Client: The target is UPF0235 protein OMAG_001070 from Candidatus Omnitrophota: MRIEIKVIPKSSRVLVSEENGILKVYVRDAPDKGKANKSVIELIAEKYNVSKNKVKIIRGETSRNKILEIEL

The starting nanobody, numbered sequentially along its chain, is: QVQLQESGGGLVQAGGSLRLSCAASGRTSSTNTMGWFRQAPGKEREFVAAVYIIEGSTYNADSVKGRFTISRDNAKNTVSLQMNSLKPEDTAVYYCAASTVQSIRAKFFDYWGQGTQVTVSS

In silico complex, binder last:
């Protein structure tokens, strides 16, 4: 399954929010050095009830708009 | 690889209702989103409604919220758009579309029907 998400870095809240068909992922981390990406993978894995290794960023690794692949 | 065929368009008076249908055929197993876009003369194609196939959730553009309802028949690989309380502003060509990505943004839709005209008269 492939999904589009939007990452909101440096957030005071940590959550996944669906906002009219757009999946937003709020993380505390700054947008650099993979910390935000690690948090995104963890939150998405939790949302879909899968292991973290089932979640991959396949497009937009350095972008706030990302495409993830999720193995269900 | 996915073929989409719309039906149900036509002429209707303001305040009326119409139901659009879209039949999907071909290699549909990788489809994660089916939905409807519309384009009025001289305007950009805009999102109307979508269903996320795996989750079953549905989404509507703000301009049609409360008036239009998207539904899916899994057994028939069809998606329908029930359009109520129609306004002249709803006049457009309506396109069925499908994506391998769960998204509502048009750029991610690789498969498009030919469109069906909906005309709402005052």
């Amino acid at each position: 399954m492939r999904i589009e998400i939007k990452v909101i870095p440096k957030s005071s809240r940590v959550l996944v929010s669906e906002e009219n068909g757009i999946l937003k992922v709020y993380v505390r981390d700054a947008p650099d050095k993979g910390k935000a990406n690690k948090s995104v993978i963890e939150l998405i894995a939790e949302k879909y009830n899968v292991s973290k290794n089932k979640v991959k960023i396949i497009r937009g690794e350095t972008s706030r708009n990302k495409i993830l692949e999720i193995e269900l | 690889q996915v073929q989409l065929q719309e039906s149900g368009g036509g002429l209707v008076q303001a305040g009326g209702s119409l139901r659009l249908s879209c039949a999907a055929s071909g290699r549909t197993s990788s489809t994660n989103t089916m939905g409807w876009f519309r384009q009025a003369p001289g305007k950009e194609r805009e999102f109307v409604a979508a269903v996320y196939i795996i989750e079953g959730s549905t989404y509507n553009a703000d301009s049609v919220k409360g008036r239009f309802t998207i539904s899916r028949d899994n057994a028939k690989n069809t998606v329908s758009l029930q359009m109520n309380s129609l306004k002249p502003e709803d006049t457009a060509v309506y396109y069925c579309a499908a994506s391998t990505v769960q998204s509502i943004r048009a750029k991610f839709f690789d498969y498009w029907g030919q469109g069906t005209q909906v005309t709402v008269s005052s």

Consultant: Every structure and outcome here is a computed prediction, not a laboratory measurement.

Client: Do T31I and Q102R together tend to improve or spoil binding?

Consultant: They improve predicted binding, making this the current lead. In CDR3, Arg102 keeps the backbone hydrogen bonds to target Arg2 and Glu4, adding contact with Leu23 and a salt bridge to Glu18. Binder residue 31 makes no lasting contact either way, so arginine is the likelier contributor, though it is not isolated.

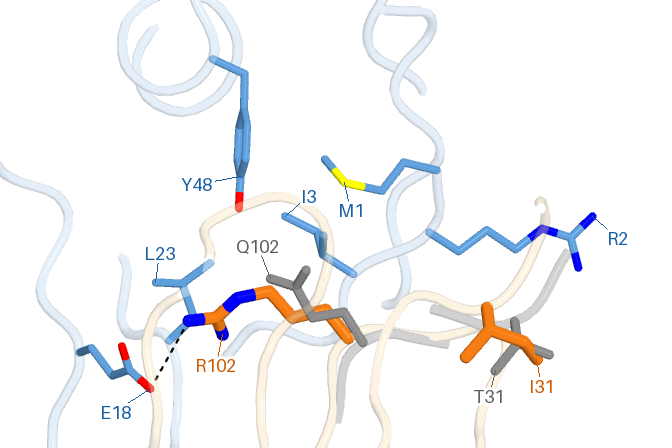
Q102R and T31I, old side chains gray and new orange, with target residues including Glu18 and Leu23 in blue. Only one of the repeated predictions is pictured each time, with dashes for its possible hydrogen bonds; the text goes by what most predictions agree on, which may be fewer bonds.

Client: How do V101H, S103Y, I104R and F108L affect the bound state?

Consultant: It is greatly destabilised in the prediction, with no reliable pose. The replaced residues touch target Arg2, Ile3, Glu4, Gly21 and Ile67. Three become larger, so crowding is plausible.

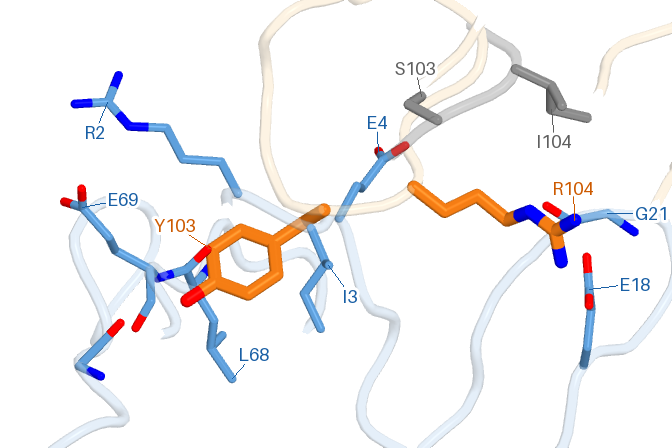
I104R and S103Y laid onto the lead's pose, with target Glu4 and Gly21.

Client: What would you expect from S103R with R105S?

Consultant: Expect much weaker binding. The salt bridge to target Glu4 moves from binder position 105 to 103, while Ser103's hydrogen bond and Phe108's packing disappear. Simply having a positive charge near Glu4 seems insufficient.

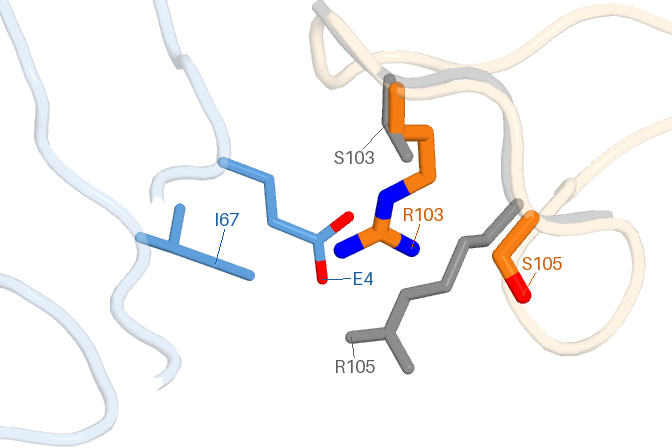
S103R and R105S with target Glu4 and Ile67.

Client: Does the candidate with E55S, T100E, R102Q and F108L lose affinity?

Consultant: No, predicted affinity is roughly preserved, and the current lead stays. Binder Arg102's salt bridge goes, as does Glu55's hydrogen bond to target Tyr48. Binder Tyr59 gains a hydrogen bond and packing with target Glu18, which may compensate.

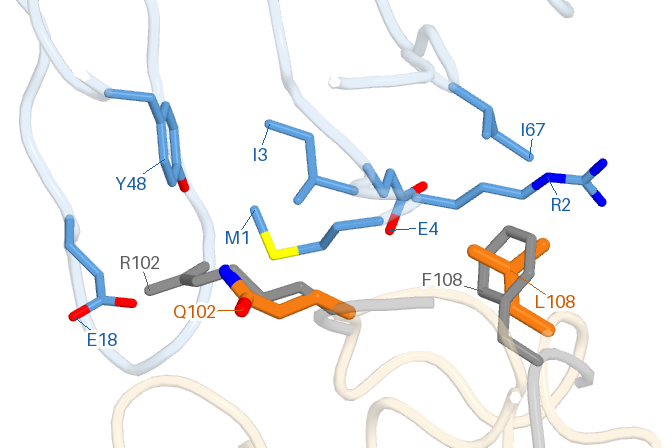
R102Q and F108L with target Glu4, Glu18 and Ile67.

Client: Does R102K improve or spoil binding?

Consultant: It spoils predicted binding. Lysine still pairs with target Glu18 but misses Leu23, and binder Tyr52 loses its hydrogen bond to target Gly21. Arginine's longer reach and broad, flat tip may matter alongside its charge.

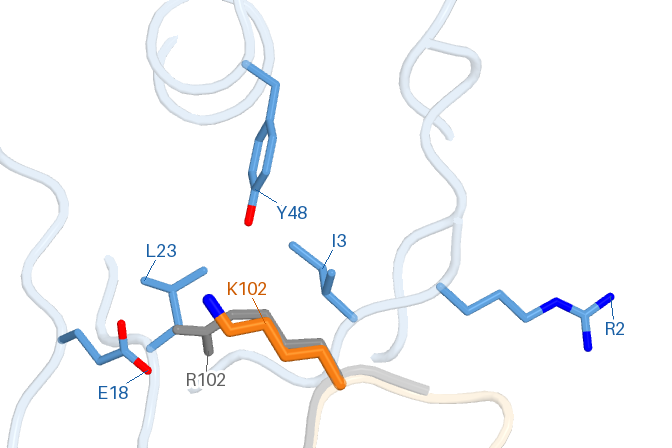
R102K with target Ile3, Glu18 and Leu23.

Client: How would you characterise the impact of S57R with S103R?

Consultant: The modelled complex is strongly destabilised and has no dependable arrangement. Binder Ser57 has no regular contact to lose, whereas Ser103 hydrogen-bonds to target Glu4. A second setback involving Arg103 suggests that site prefers something small.

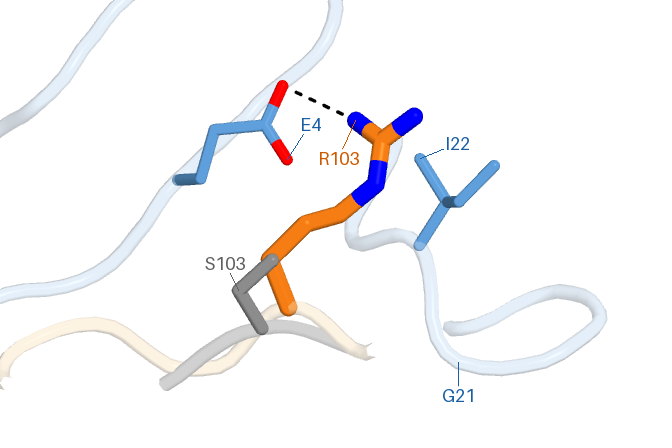
S103R with target Glu4, Gly21 and Ile22.

Client: What should I expect from F108I?

Consultant: Probably stronger binding, and this becomes the current lead. Isoleucine still touches target Glu4 but gives up Ile67, which binder Val101 now reaches. Binder Asn32 gains a hydrogen bond to target Arg2's backbone. The smaller side chain may let the loops settle differently, despite lost contacts with target Gly21 and Leu23.

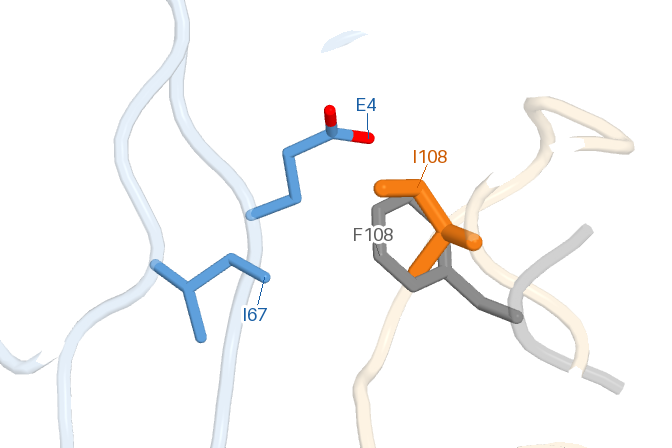
F108I with target Glu4 and Ile67.

Client: Does V101I with R102M cost affinity?

Consultant: Yes, predicted affinity falls. Binder Ile101 touches the same residues as valine. Methionine adds contact with target Met1 but cannot form the Glu18 salt bridge, a plausible cause. Binder Asn32 and Glu55 also lose hydrogen bonds.

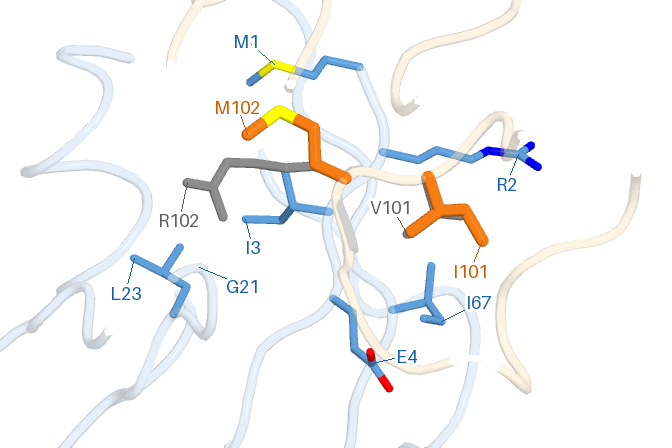
R102M and V101I with target Met1, Ile3 and Ile67.

Client: Do N32Q, I53V, E55D and R102Q help or harm binding?

Consultant: They are predicted to harm it. Binder Gln32 keeps the bond to target Arg2, and residue 53 stays out of steady contact. However, neutral Gln102 forfeits the salt bridge to target Glu18, and the shorter Asp55 misses target Tyr48. Either loss could contribute.

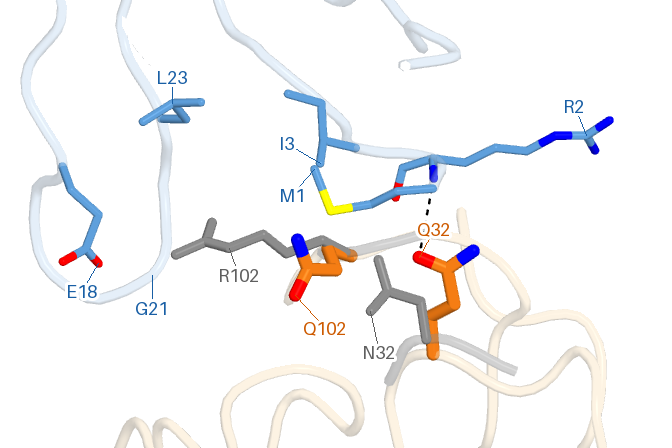
R102Q and N32Q with target Met1, Arg2 and Glu18.

Client: What do I53V, S57G, T100E and I104L do to the bound state?

Consultant: It is stabilised in the prediction, and all four carry into the current lead. Binder Glu100 forms a salt bridge with target Arg2, which threonine only grazes. Leu104 keeps the contact with target Gly21, while residues 53 and 57 have no stable partner. Binder Tyr52 and Tyr59 gain hydrogen bonds to target Gly21 and Glu18, respectively. The new charge pair is an appealing explanation, but no change is isolated.

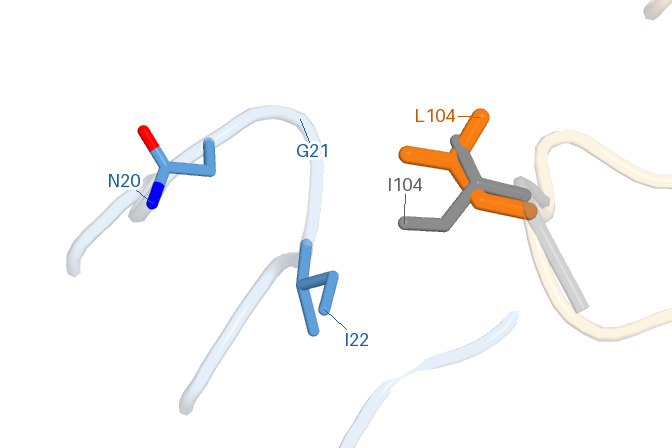
I104L with target Asn20, Gly21 and Ile22.

Client: What would you expect with I54V, E55G, Y59I and V101S?

Consultant: Expect far weaker binding, with no trustworthy pose. Binder Val101 normally rests against target Arg2, Ile3, Glu4 and Ile67, while the three CDR2 residues cover target Met1, Tyr48 and the Asn20 loop. Shrinking all four probably removes too much packing.

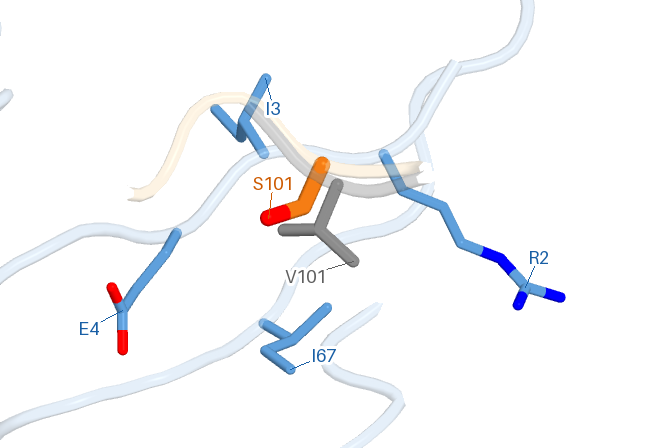
V101S laid onto the lead's pose, with target Arg2, Ile3, Glu4 and Ile67.

Client: Does the I54V and Y59S candidate lose affinity?

Consultant: Yes, computed affinity drops. Valine still touches target Met1, but serine loses Glu18 and only brushes Asn20 and Gly21. Binder Tyr52 also lets go of that loop. The missing ring is the likelier cause.

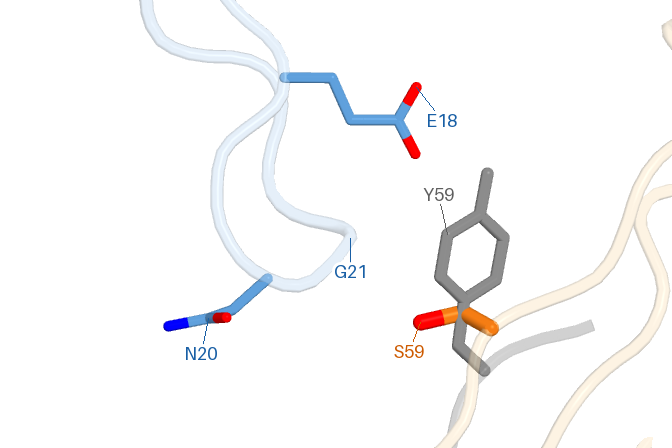
Y59S with target Glu18, Asn20 and Gly21.

Client: Does Y59E tend to improve or spoil binding?

Consultant: It tends to spoil it in the prediction. Glutamate still lies against target Asn20 and Gly21 but loses Glu18, whose like charge may repel it. Tyrosine offers that acid both a hydrogen bond donor and a packing surface.

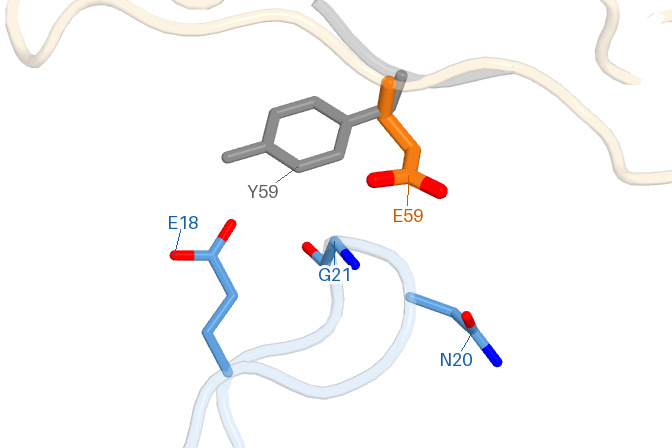
Y59E with target Glu18, Asn20 and Gly21.

Client: How does R102L affect the bound state?

Consultant: The predicted complex is severely destabilised. Leucine retains the backbone pairing and contact with target Ile3, but loses Glu18, Leu23 and a hydrogen bond to Gly21. Binder Asn32, Ile54 and Glu55 lose contacts too, suggesting that arginine helps seat the neighbouring loops.

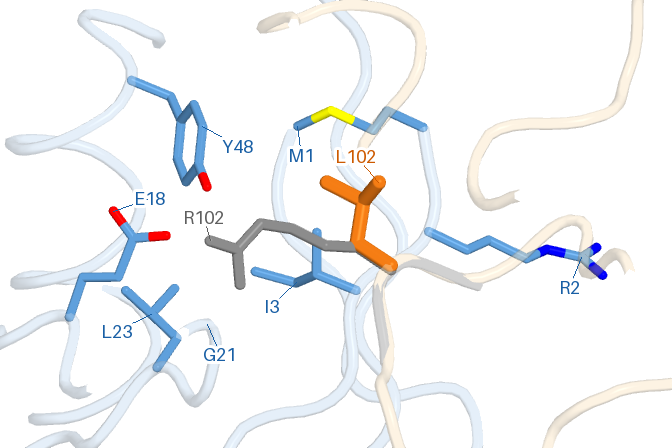
R102L with target Ile3, Glu18, Gly21 and Leu23.

Client: What should I expect from I54A with R102W?

Consultant: Much weaker binding is likely. Alanine falls short of target Met1, and tryptophan, for all its size, loses Glu18, Gly21 and Leu23. Binder Glu55 also parts from target Tyr48. Bulk appears to be no substitute for arginine's polar tip.

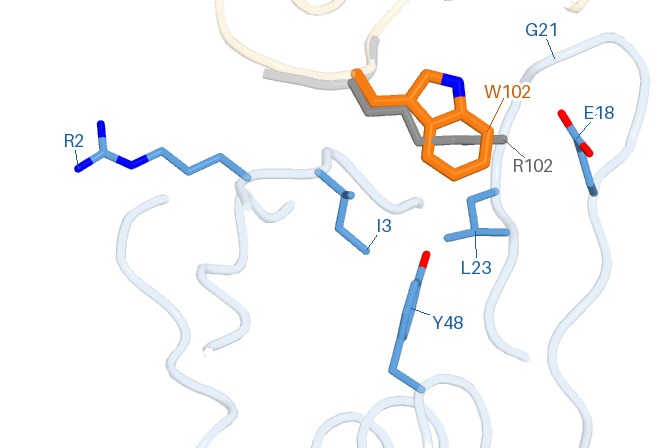
R102W with target Glu18, Leu23 and Tyr48.

Client: Does R105P lose affinity?

Consultant: Yes, predicted affinity falls sharply, and no convincing pose emerges. Arginine forms a salt bridge with target Glu4 and touches Asn65. Proline removes the charge and restricts the backbone, which may distort CDR3.

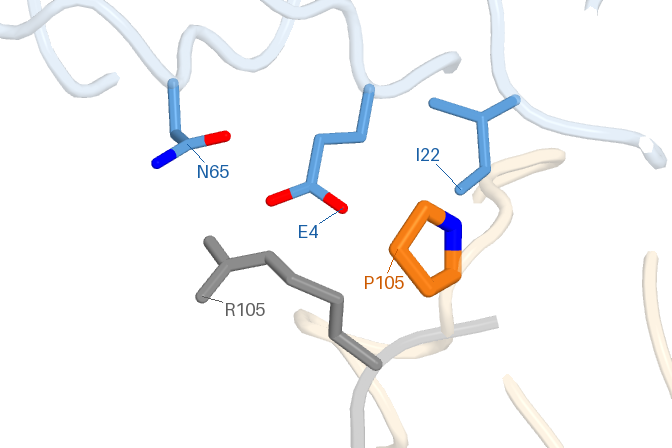
R105P laid onto the lead's pose, with target Glu4, Ile22 and Asn65.

Client: Do N32W, Y52S, R102E and S103Y improve or spoil binding?

Consultant: They badly spoil predicted binding, leaving the pose uncertain. All four replace hydrogen-bonding residues, and binder Glu102 would put a negative charge near target Glu18. Repulsion is plausible, but the effects cannot be separated.

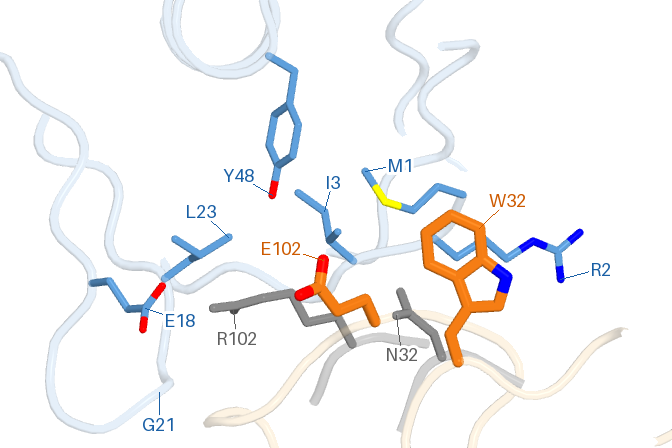
R102E and N32W laid onto the lead's pose, with target Arg2 and Glu18.

Client: How would you characterise the impact of R105Y?

Consultant: The modelled bound state is destabilised. Tyrosine lies against target Glu4 and Ile22, but the salt bridge and the Asn65 contact are gone. Packing apparently does not make up for them.

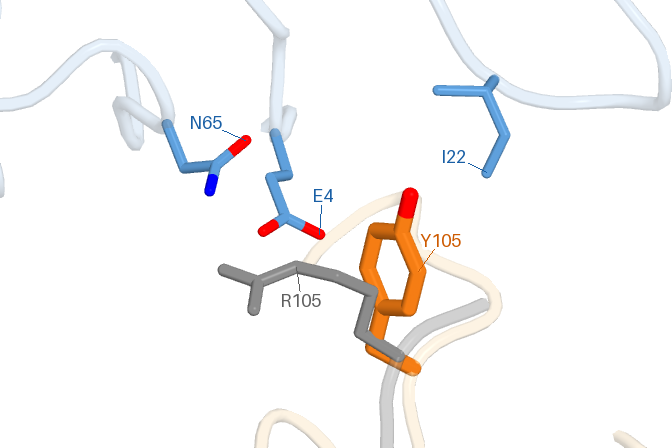
R105Y with target Glu4, Ile22 and Asn65.

Client: Which design is best overall?

Consultant: The current lead, carrying T31I, I53V, S57G, T100E, Q102R, I104L and F108I. It is predicted to bind far better than the starting nanobody, with a confidently modelled interface.

Its sequence is: QVQLQESGGGLVQAGGSLRLSCAASGRTSSINTMGWFRQAPGKEREFVAAVYVIEGGTYNADSVKGRFTISRDNAKNTVSLQMNSLKPEDTAVYYCAASEVRSLRAKIFDYWGQGTQVTVSS

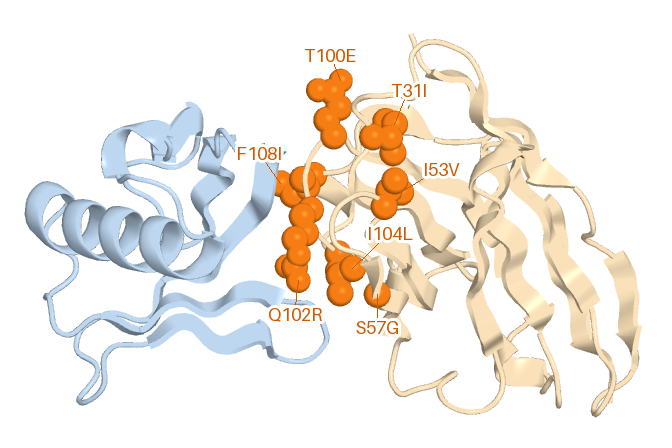
The final complex, target pale blue and binder pale orange, with side chains that differ from the start as orange spheres.

Client: What does this target want from a binder?

Consultant: The predictions favour a CDR3 that pairs its backbone with the target strand from Arg2 to Glu4 and complements the nearby charges. The clearest preferences are binder Arg102 facing target Glu18 and Arg105 facing target Glu4. Binder Glu100 opposite target Arg2, a small hydrogen-bonding Ser103 and a compact hydrophobic Val101 also fit, though that evidence comes from combined changes. At binder position 108, isoleucine is favoured over phenylalanine.

In CDR2, the predictions favour Tyr59 against target Glu18, Asn20 and Gly21. It is accompanied by Tyr52 on that same loop, hydrophobic Ile54 on target Met1, and Glu55 reaching target Tyr48. They argue against lysine or hydrophobic residues at binder position 102, giving up arginine at 105, a small or acidic residue at 59 and, less certainly, bulk at 103.